A lysine flanked by methionines, the motif that typically carries biotin in this protein family, marks one edge of the site. The target is a biotin/lipoyl-binding protein from Bacteroidota, and the binder is a 63-residue minibinder with three helices. All structures and outcomes here come from a computational model, and none has been verified by measurement.

Target sequence: MISENMKVNVNDGQFEFTNLNPQDLDIVKADNGQYHILHNNKSFLAEILEVDFVEKTFVIKVNGDTFSLKISDEYEQLVEKLGLSVDQHEVIKDIVAPMPGLILNVLAEPGQEIEKGDQLLILEAMKMENVIKSPGKGSIKSIEVSEGQAVEKGQLLIILD

Starting binder: QEEEEEEEESEEERLARMLREAAENPPEGPPTPEDMAQAVAQMAARMYYLYRYFPEALRRFLQ

Folding the sequences together gives this model.
Amino acid sequence: MISENMKVNVNDGQFEFTNLNPQDLDIVKADNGQYHILHNNKSFLAEILEVDFVEKTFVIKVNGDTFSLKISDEYEQLVEKLGLSVDQHEVIKDIVAPMPGLILNVLAEPGQEIEKGDQLLILEAMKMENVIKSPGKGSIKSIEVSEGQAVEKGQLLIILD
Amino acid sequence: QEEEEEEEESEEERLARMLREAAENPPEGPPTPEDMAQAVAQMAARMYYLYRYFPEALRRFLQ
Repeated sequence: MISENMKVNVNDGQFEFTNLNPQDLDIVKADNGQYHILHNNKSFLAEILEVDFVEKTFVIKVNGDTFSLKISDEYEQLVEKLGLSVDQHEVIKDIVAPMPGLILNVLAEPGQEIEKGDQLLILEAMKMENVIKSPGKGSIKSIEVSEGQAVEKGQLLIILD
Repeated sequence: QEEEEEEEESEEERLARMLREAAENPPEGPPTPEDMAQAVAQMAARMYYLYRYFPEALRRFLQ
């Protein structure tokens, strides 16, 4: 099966975990949208508060405490190890839908100059609002979707210059 | 006149797994902040993995 070397930073680096096996998790969905996690013979009650799969950020509440998480893949880890700035510009590609859903808001405009983290769209998916943010610096050529429109995974949302 | 009421495979499998894990790694007390952070880190990794490779499974996980 597919294996990736993922690094997870929790609370802006307060905790950091590497070499996580995503398939080795004992989790059961409970009533009211919460999850029971069994890990290292301990039980946890978790609730998902925010998810951004494009930025790989998560906000999860566990036993009453809230944790902010950021996942780094091997490419992002290599950039960090080489001492490159996380604010360094990358050539960004057109913005596509990361999952099926409904466009709730279009925040971006054609001709707009954007930078990493700028909010471009809000997508309702899996009963949650997902903020679609710019992955880097660029300029918007055109917006291919409208508020209220249903989109599929991979559907073109914004064309960049 | 006994009835068979022990055919609940998923509960027994879950309990057997819990007992096996407890025997190998006995509880050391209430969860610490690091324990909680590790559990949610594993959960986030699971969600991202499903997002990348098994989107139907992610949908069911989050429903």

The binder's second helix initially makes most of the contact, lying along hydrophobic residues on the target's strands. Each variant is built on, and compared with, the best design so far, called the incumbent. Mutations always refer to the binder.

## Variant 1: M43R/R52N

Predicted affinity for the M43R/R52N variant drops sharply. Both positions are in the second helix, where M43 sits among the target's I27, Y35, I37, I48 and I60, and R52 forms a salt bridge with target E4. The variant has no reliable modelled placement on the target. Burying a charge among those hydrophobic residues is a plausible cause, though losing the bridge may contribute.

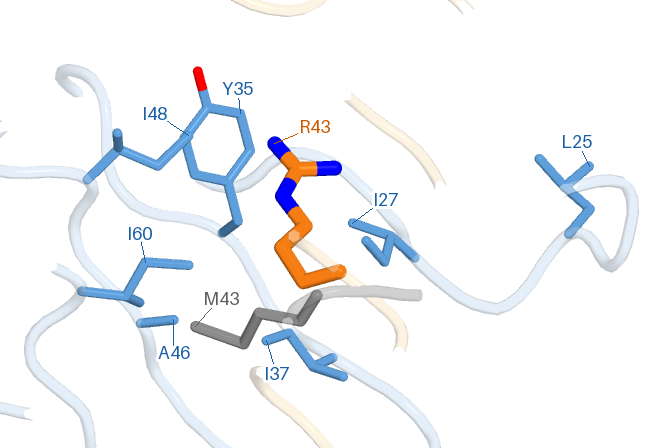
M43R near target I27, Y35, I37, I48 and I60, with the old side chain gray, the new one orange and target residues blue. The close-ups each come from a single predicted structure, whose polar contacts are dashed; the text goes by what most predictions agree on, which may be fewer bonds.

## Variant 2: D35E/M36D

The predicted outcome of D35E/M36D is no real change in binding. In the second helix, E35 preserves the salt bridge to target K42. D36 gives up methionine's contact with target F44 and hydrogen-bonds to target N63, but lies near the like-charged target D65. These effects may cancel, and the starting design stays.

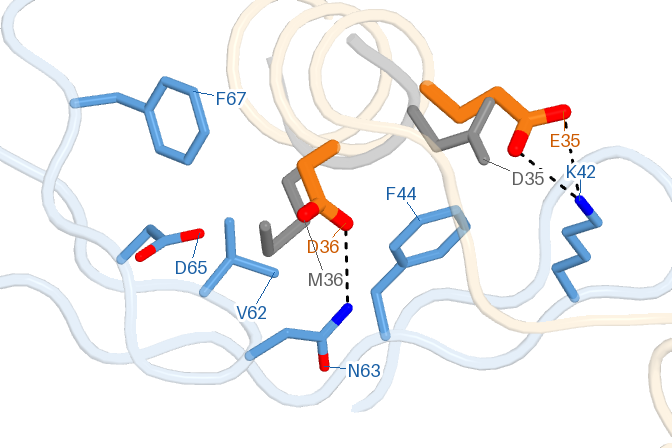
D35E/M36D beside target K42, F44, N63 and D65.

## Variant 3: F54E

With F54E present, the binder's hold on the target is expected to stay much the same. Neither side chain makes lasting target contact from this loop after the second helix, which probably explains the indifference.

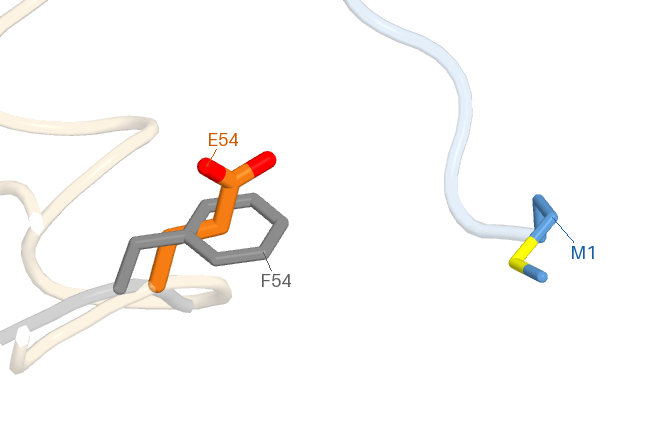
F54E, drawn with target M1.

## Variant 4: E34V/Q38F/F54I

The E34V/Q38F/F54I variant's modelled affinity is about equal to the incumbent's. In the second helix, V34 meets target F15 as glutamate did, and F38 adds target L20 to glutamine's partners, F17 and H39. I54 stays clear of the target. Binder R46 and Y49 lose contact with target P22, perhaps offsetting the added hydrophobic surface.

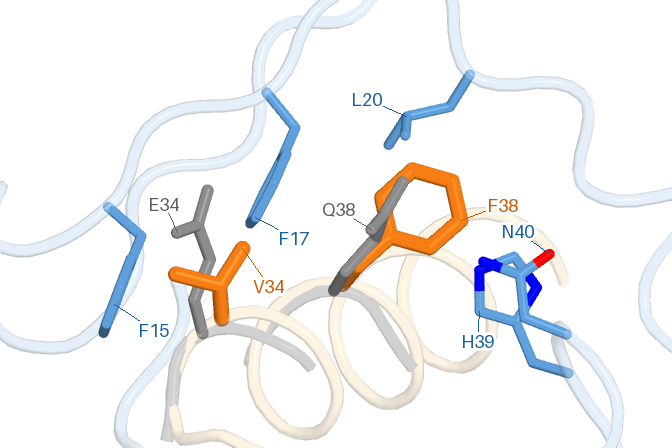
E34V/Q38F near target F15, F17, L20 and H39.

## Variant 5: R17L/L58I

Predicted affinity for the R17L/L58I variant stays essentially level. Position 17, in the first helix, has no sustained target contact with either residue. In the third helix, I58 rests against target F53 just as leucine does, a conservative exchange.

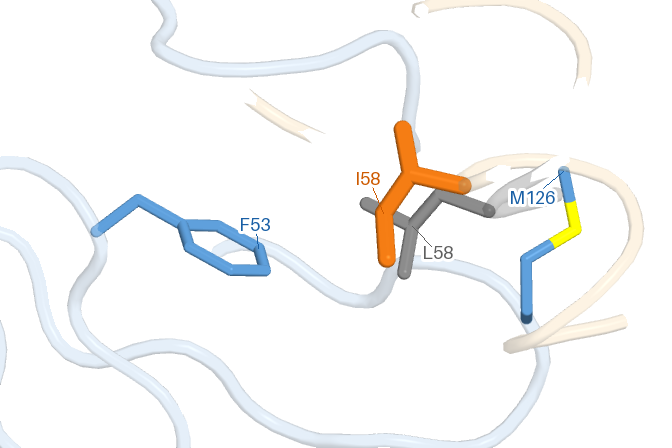
L58I with target F53 and M126.

## Variant 6: L19F/E28G

The computed outcome of L19F/E28G is a gain in binding, and this becomes the incumbent. L19, in the first helix, has no persistent target contact, whereas F19 reaches the target's V28, H36, I37, L38 and S43. In the following loop, E28 is likewise unengaged and G28 only grazes target K42. The ring plausibly anchors the first helix, but glycine's flexibility may also help it settle.

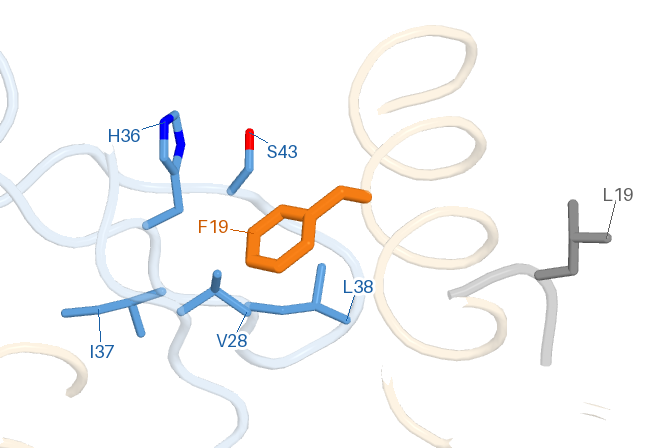
L19F against target V28, H36, I37, L38 and S43, with the old binder overlaid on the new pose.

## Variant 7: L15F

Provided L15F is present, the binder's hold is predicted to tighten, so the mutation is carried forward. One helical turn from binder F19, leucine touches the target's D26 and V28. Phenylalanine keeps those and extends to I27, H36, I37 and L38, while binder F19 gains target F44 and L45. The broad ring seems to cover this strand surface more fully.

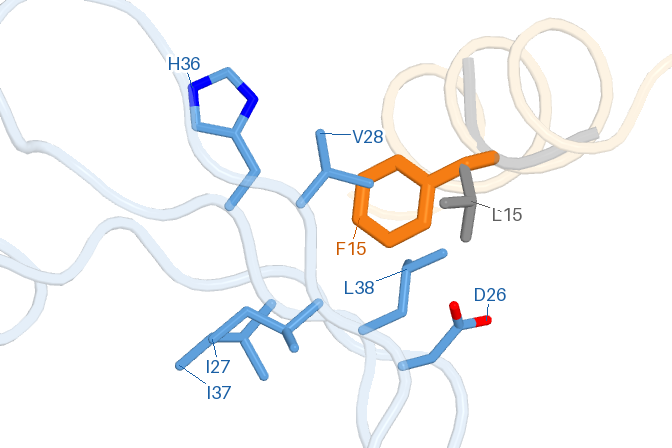
L15F against target D26, V28, H36 and L38, with the old binder overlaid on the new pose.

## Variant 8: P33R

Against the incumbent, the P33R variant's affinity appears unchanged in the model. Near the start of the second helix, proline only brushes the target's F15 and F67. Arginine lies against both and forms a salt bridge with target D65. Losses elsewhere, including binder Y49's hydrogen bond to target Q23, may balance this, and the incumbent stands.

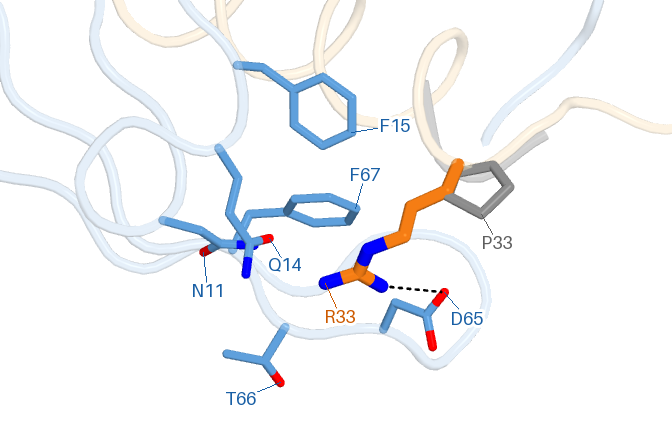
P33R beside target F15, D65 and F67, with the old binder overlaid on the new pose.

## Variant 9: P33R/Q38E/Q42E

Predicted affinity for the P33R/Q38E/Q42E variant goes up, and all three second-helix mutations are kept. R33 again bridges to target D65, and E38 retains glutamine's contacts with target F17 and H39. E42 preserves the hydrogen bond to the target's N21 backbone and the contacts with L25 and H39, while settling against L20 and N21. Since P33R alone makes little difference, the glutamates probably matter, either themselves or together with the arginine. Their individual shares are unknown.

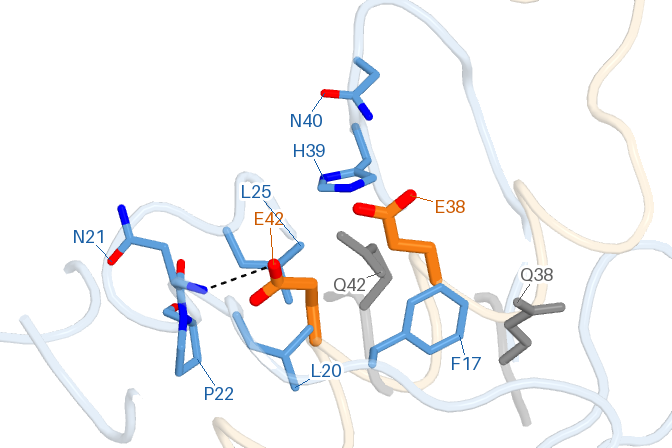
Q38E/Q42E near target F17, L20, N21, L25 and H39.

## Variant 10: G29Y/Y51V/E56Y

The modelled outcome of G29Y/Y51V/E56Y is a large loss of binding. In the first loop, tyrosine forfeits glycine's light touch on target K42. V51, in the second helix, keeps target F53 and adds M99, while Y56 in the third helix abolishes the salt bridge to target K133. The missing bridge or a stiffer loop could be responsible, and the variant cannot separate them.

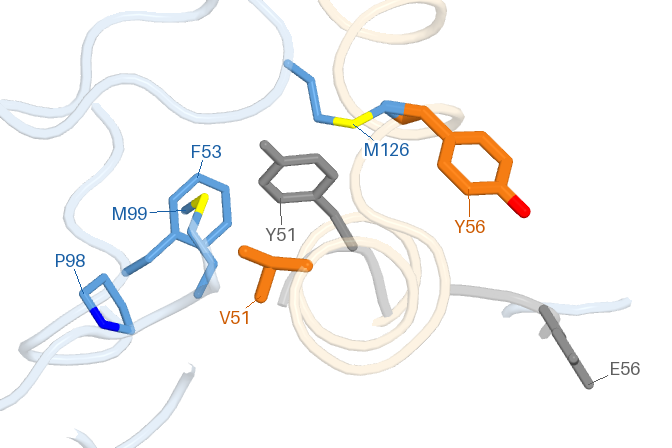
Y51V/E56Y with target F53, P98, M99 and M126, the old binder overlaid on the new pose.

## Variant 11: E56D

With E56D in place, the binder's hold should, by prediction, remain about as it is. The shorter acid still pairs with target K133, suggesting that either length serves. The incumbent keeps E56.

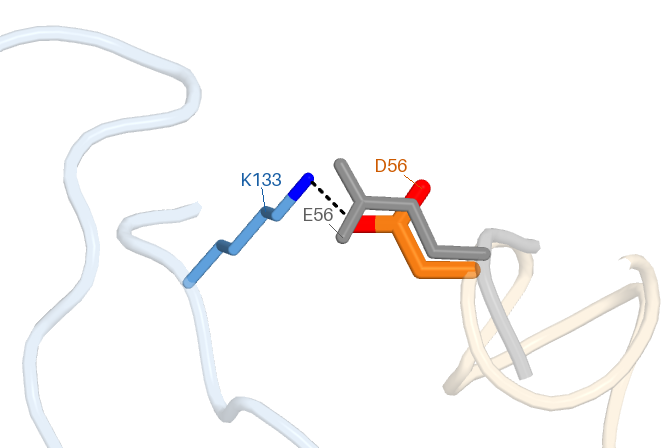
E56D next to target K133.

## Variant 12: P31V/L62F/Q63E

The P31V/L62F/Q63E variant's computed affinity is lower than the incumbent's. V31 keeps the loop's contacts with target K42 and F44. At the end of the third helix, F62 adds the target's I48, F53, M126 and M128, but terminal E63 loses glutamine's backbone hydrogen bond to target K29. Binder R46 also loses contact with target I27 and M126. These losses, or the removal of proline's rigidity, may outweigh the new ring.

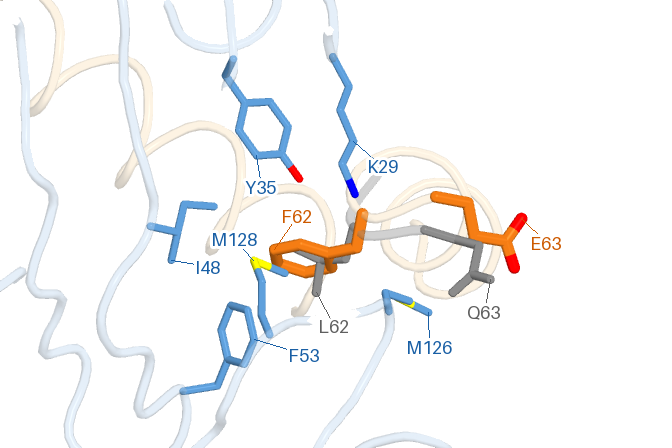
L62F/Q63E near target K29, I48, F53, M126 and M128.

## Variant 13: F19L/Y48F

Predicted affinity for the F19L/Y48F variant falls steeply. L19 keeps the target's H36 and L38 but no longer reaches I37, S43, F44 or L45. In the second helix, F48 lacks the hydroxyl that bonds to target E76, and it also loses M6 and D73. The first loss fits an anchoring role for binder F19, though either mutation could drive the result.

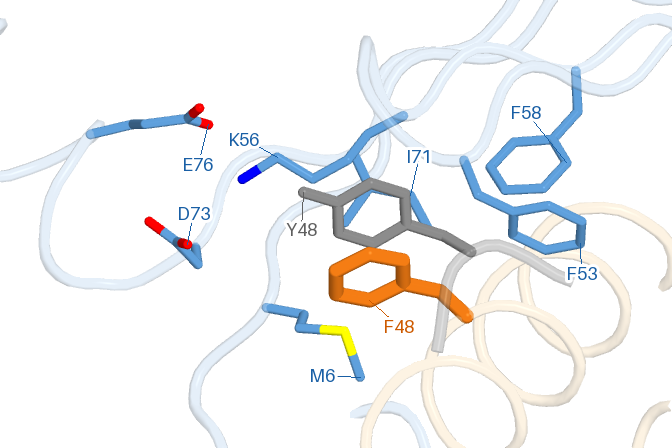
Y48F among target M6, K56, I71, D73 and E76.

## Variant 14: G29A/Y53R

The expected outcome of G29A/Y53R is a major loss of binding. A29 skims target K42 much as glycine does. At the end of the second helix, R53 trades tyrosine's faint contact with target P98 for a salt bridge to target E4. These local contacts do not explain the decline. As in variant 10, glycine 29 is replaced and binder F15 loses target H36, hinting that the loop helps position the first helix.

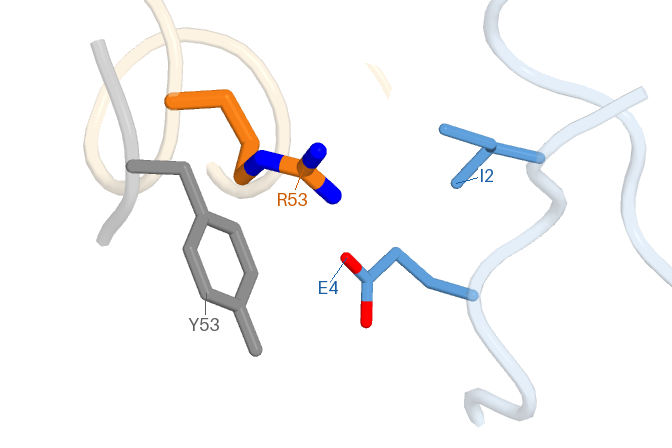
Y53R near target I2 and E4, with the old binder overlaid on the new pose.

## Variant 15: F15K/M43K

Provided F15K/M43K is present, the binder's hold is predicted to loosen greatly. K15 hydrogen-bonds to the target's L25 backbone but retains only V28 of the ring's partners. K43 keeps the target's I27 and I37 and loses Y35, A46, I48 and I60. Both mutations put a charge on largely nonpolar surface, so both are likely to cost.

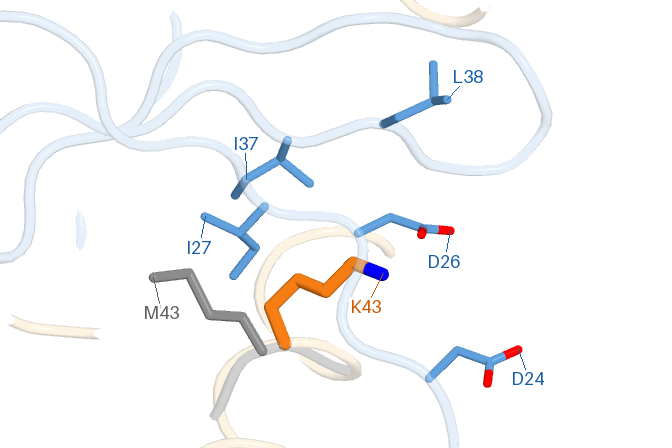
M43K near target D26, I27, I37 and L38, with the old binder overlaid on the new pose.

## Variant 16: M43Q

Relative to the incumbent, the M43Q variant's modelled affinity is lower. Glutamine still touches the target's I27, I37 and I60, but not Y35, A46 or I48. Even an uncharged polar group seems a poor substitute for methionine here, consistent with the arginine and lysine variants.

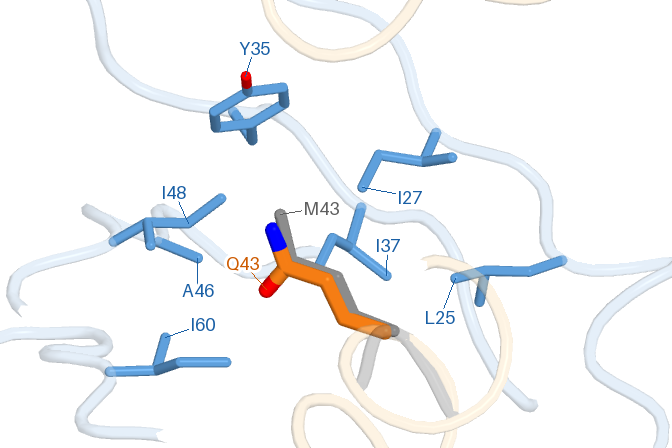
M43Q among target I27, Y35, I37, A46, I48 and I60.

## Variant 17: A44H/Y49I

Predicted affinity for the A44H/Y49I variant hardly moves. In the second helix, H44 extends from alanine's partner, target F58, to T57, L69, K70 and I71. I49 keeps target M6 and gains P22, but gives up I2, S3, M99 and M126. One may compensate for the other, and neither is adopted.

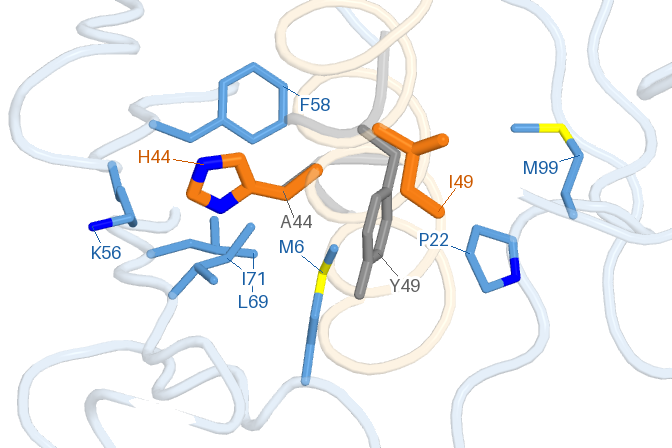
A44H/Y49I near target M6, P22, F58, L69, I71 and M99.

## Variant 18: F15S

The predicted outcome of F15S is a severe loss of binding. Serine only grazes target V28, abandoning the ring's other contacts, and neighboring binder R14 loses its salt bridge to target D26. Together with the leucine and lysine variants, this suggests that position 15 needs a large hydrophobic face.

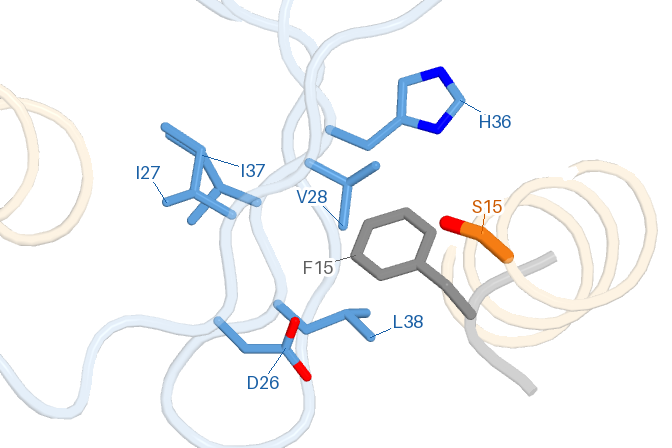
F15S opposite target D26, V28, H36 and L38, with the old binder overlaid on the new pose.

## Variant 19: A37L

With A37L present, the binder's hold is expected to loosen. Leucine meets the same target residues as alanine: V10, F15, F17 and F67. Nearby in the second helix, binder R33 loses target F67 and binder E34 loses target F15. Alanine may already fill the space, so that extra bulk nudges the helix away.

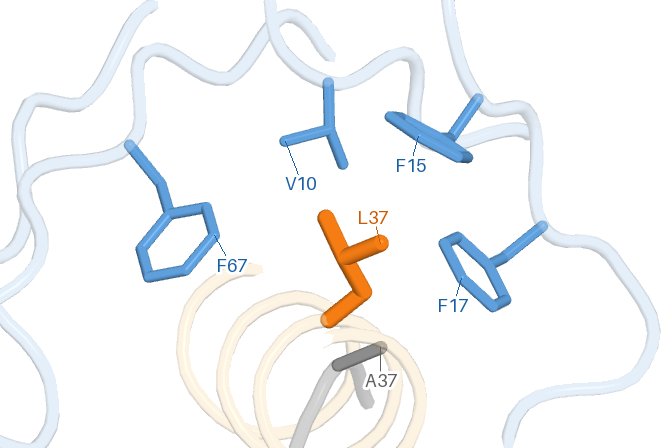
A37L against target V10, F15, F17 and F67.

## What the target wants

The best design overall is variant 9, which carries L15F/L19F/E28G/P33R/Q38E/Q42E. It has a confidently modelled interface and is predicted to bind far better than the starting design.

Final binder: QEEEEEEEESEEERFARMFREAAENPPGGPPTREDMAEAVAEMAARMYYLYRYFPEALRRFLQ

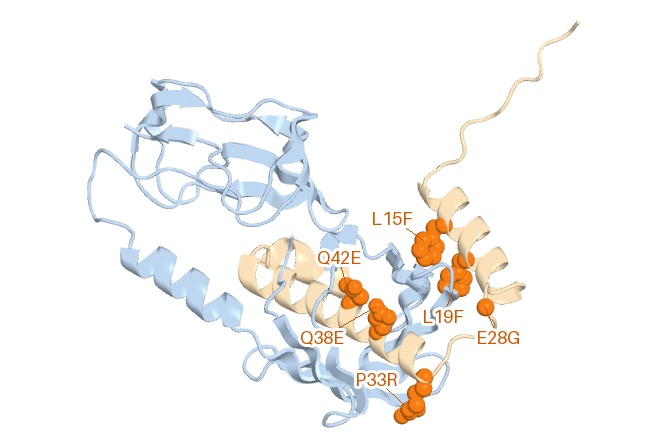
The final complex, with the target pale blue, the binder pale orange and side chains that differ from the start shown as orange spheres.

The predictions favor a hydrophobic second helix supported by an aromatic patch on the first. Binder position 15 has the clearest support, with phenylalanine preferred over leucine and strongly over serine. F19 covers the adjoining surface around target H36 and L38, although it is never tested alone. In the second helix, the model favors methionine at 43 for the target's isoleucine-rich pocket and a small residue at 37. Binder V40, A41 and M47 complete this face but are untested.

Around that core, the favored design places R33 by target D65, E38 and E42 by target H39, Y48's hydroxyl on target E76, and an acid at 56 by target K133. Most of this evidence comes from combined mutations.

The predictions argue against polar or charged residues at binder positions 15 and 43, against extra bulk at 37 and, more tentatively, against replacing G29. An added salt bridge or a larger side chain does not by itself ensure better predicted binding, so check whether the neighboring contacts survive.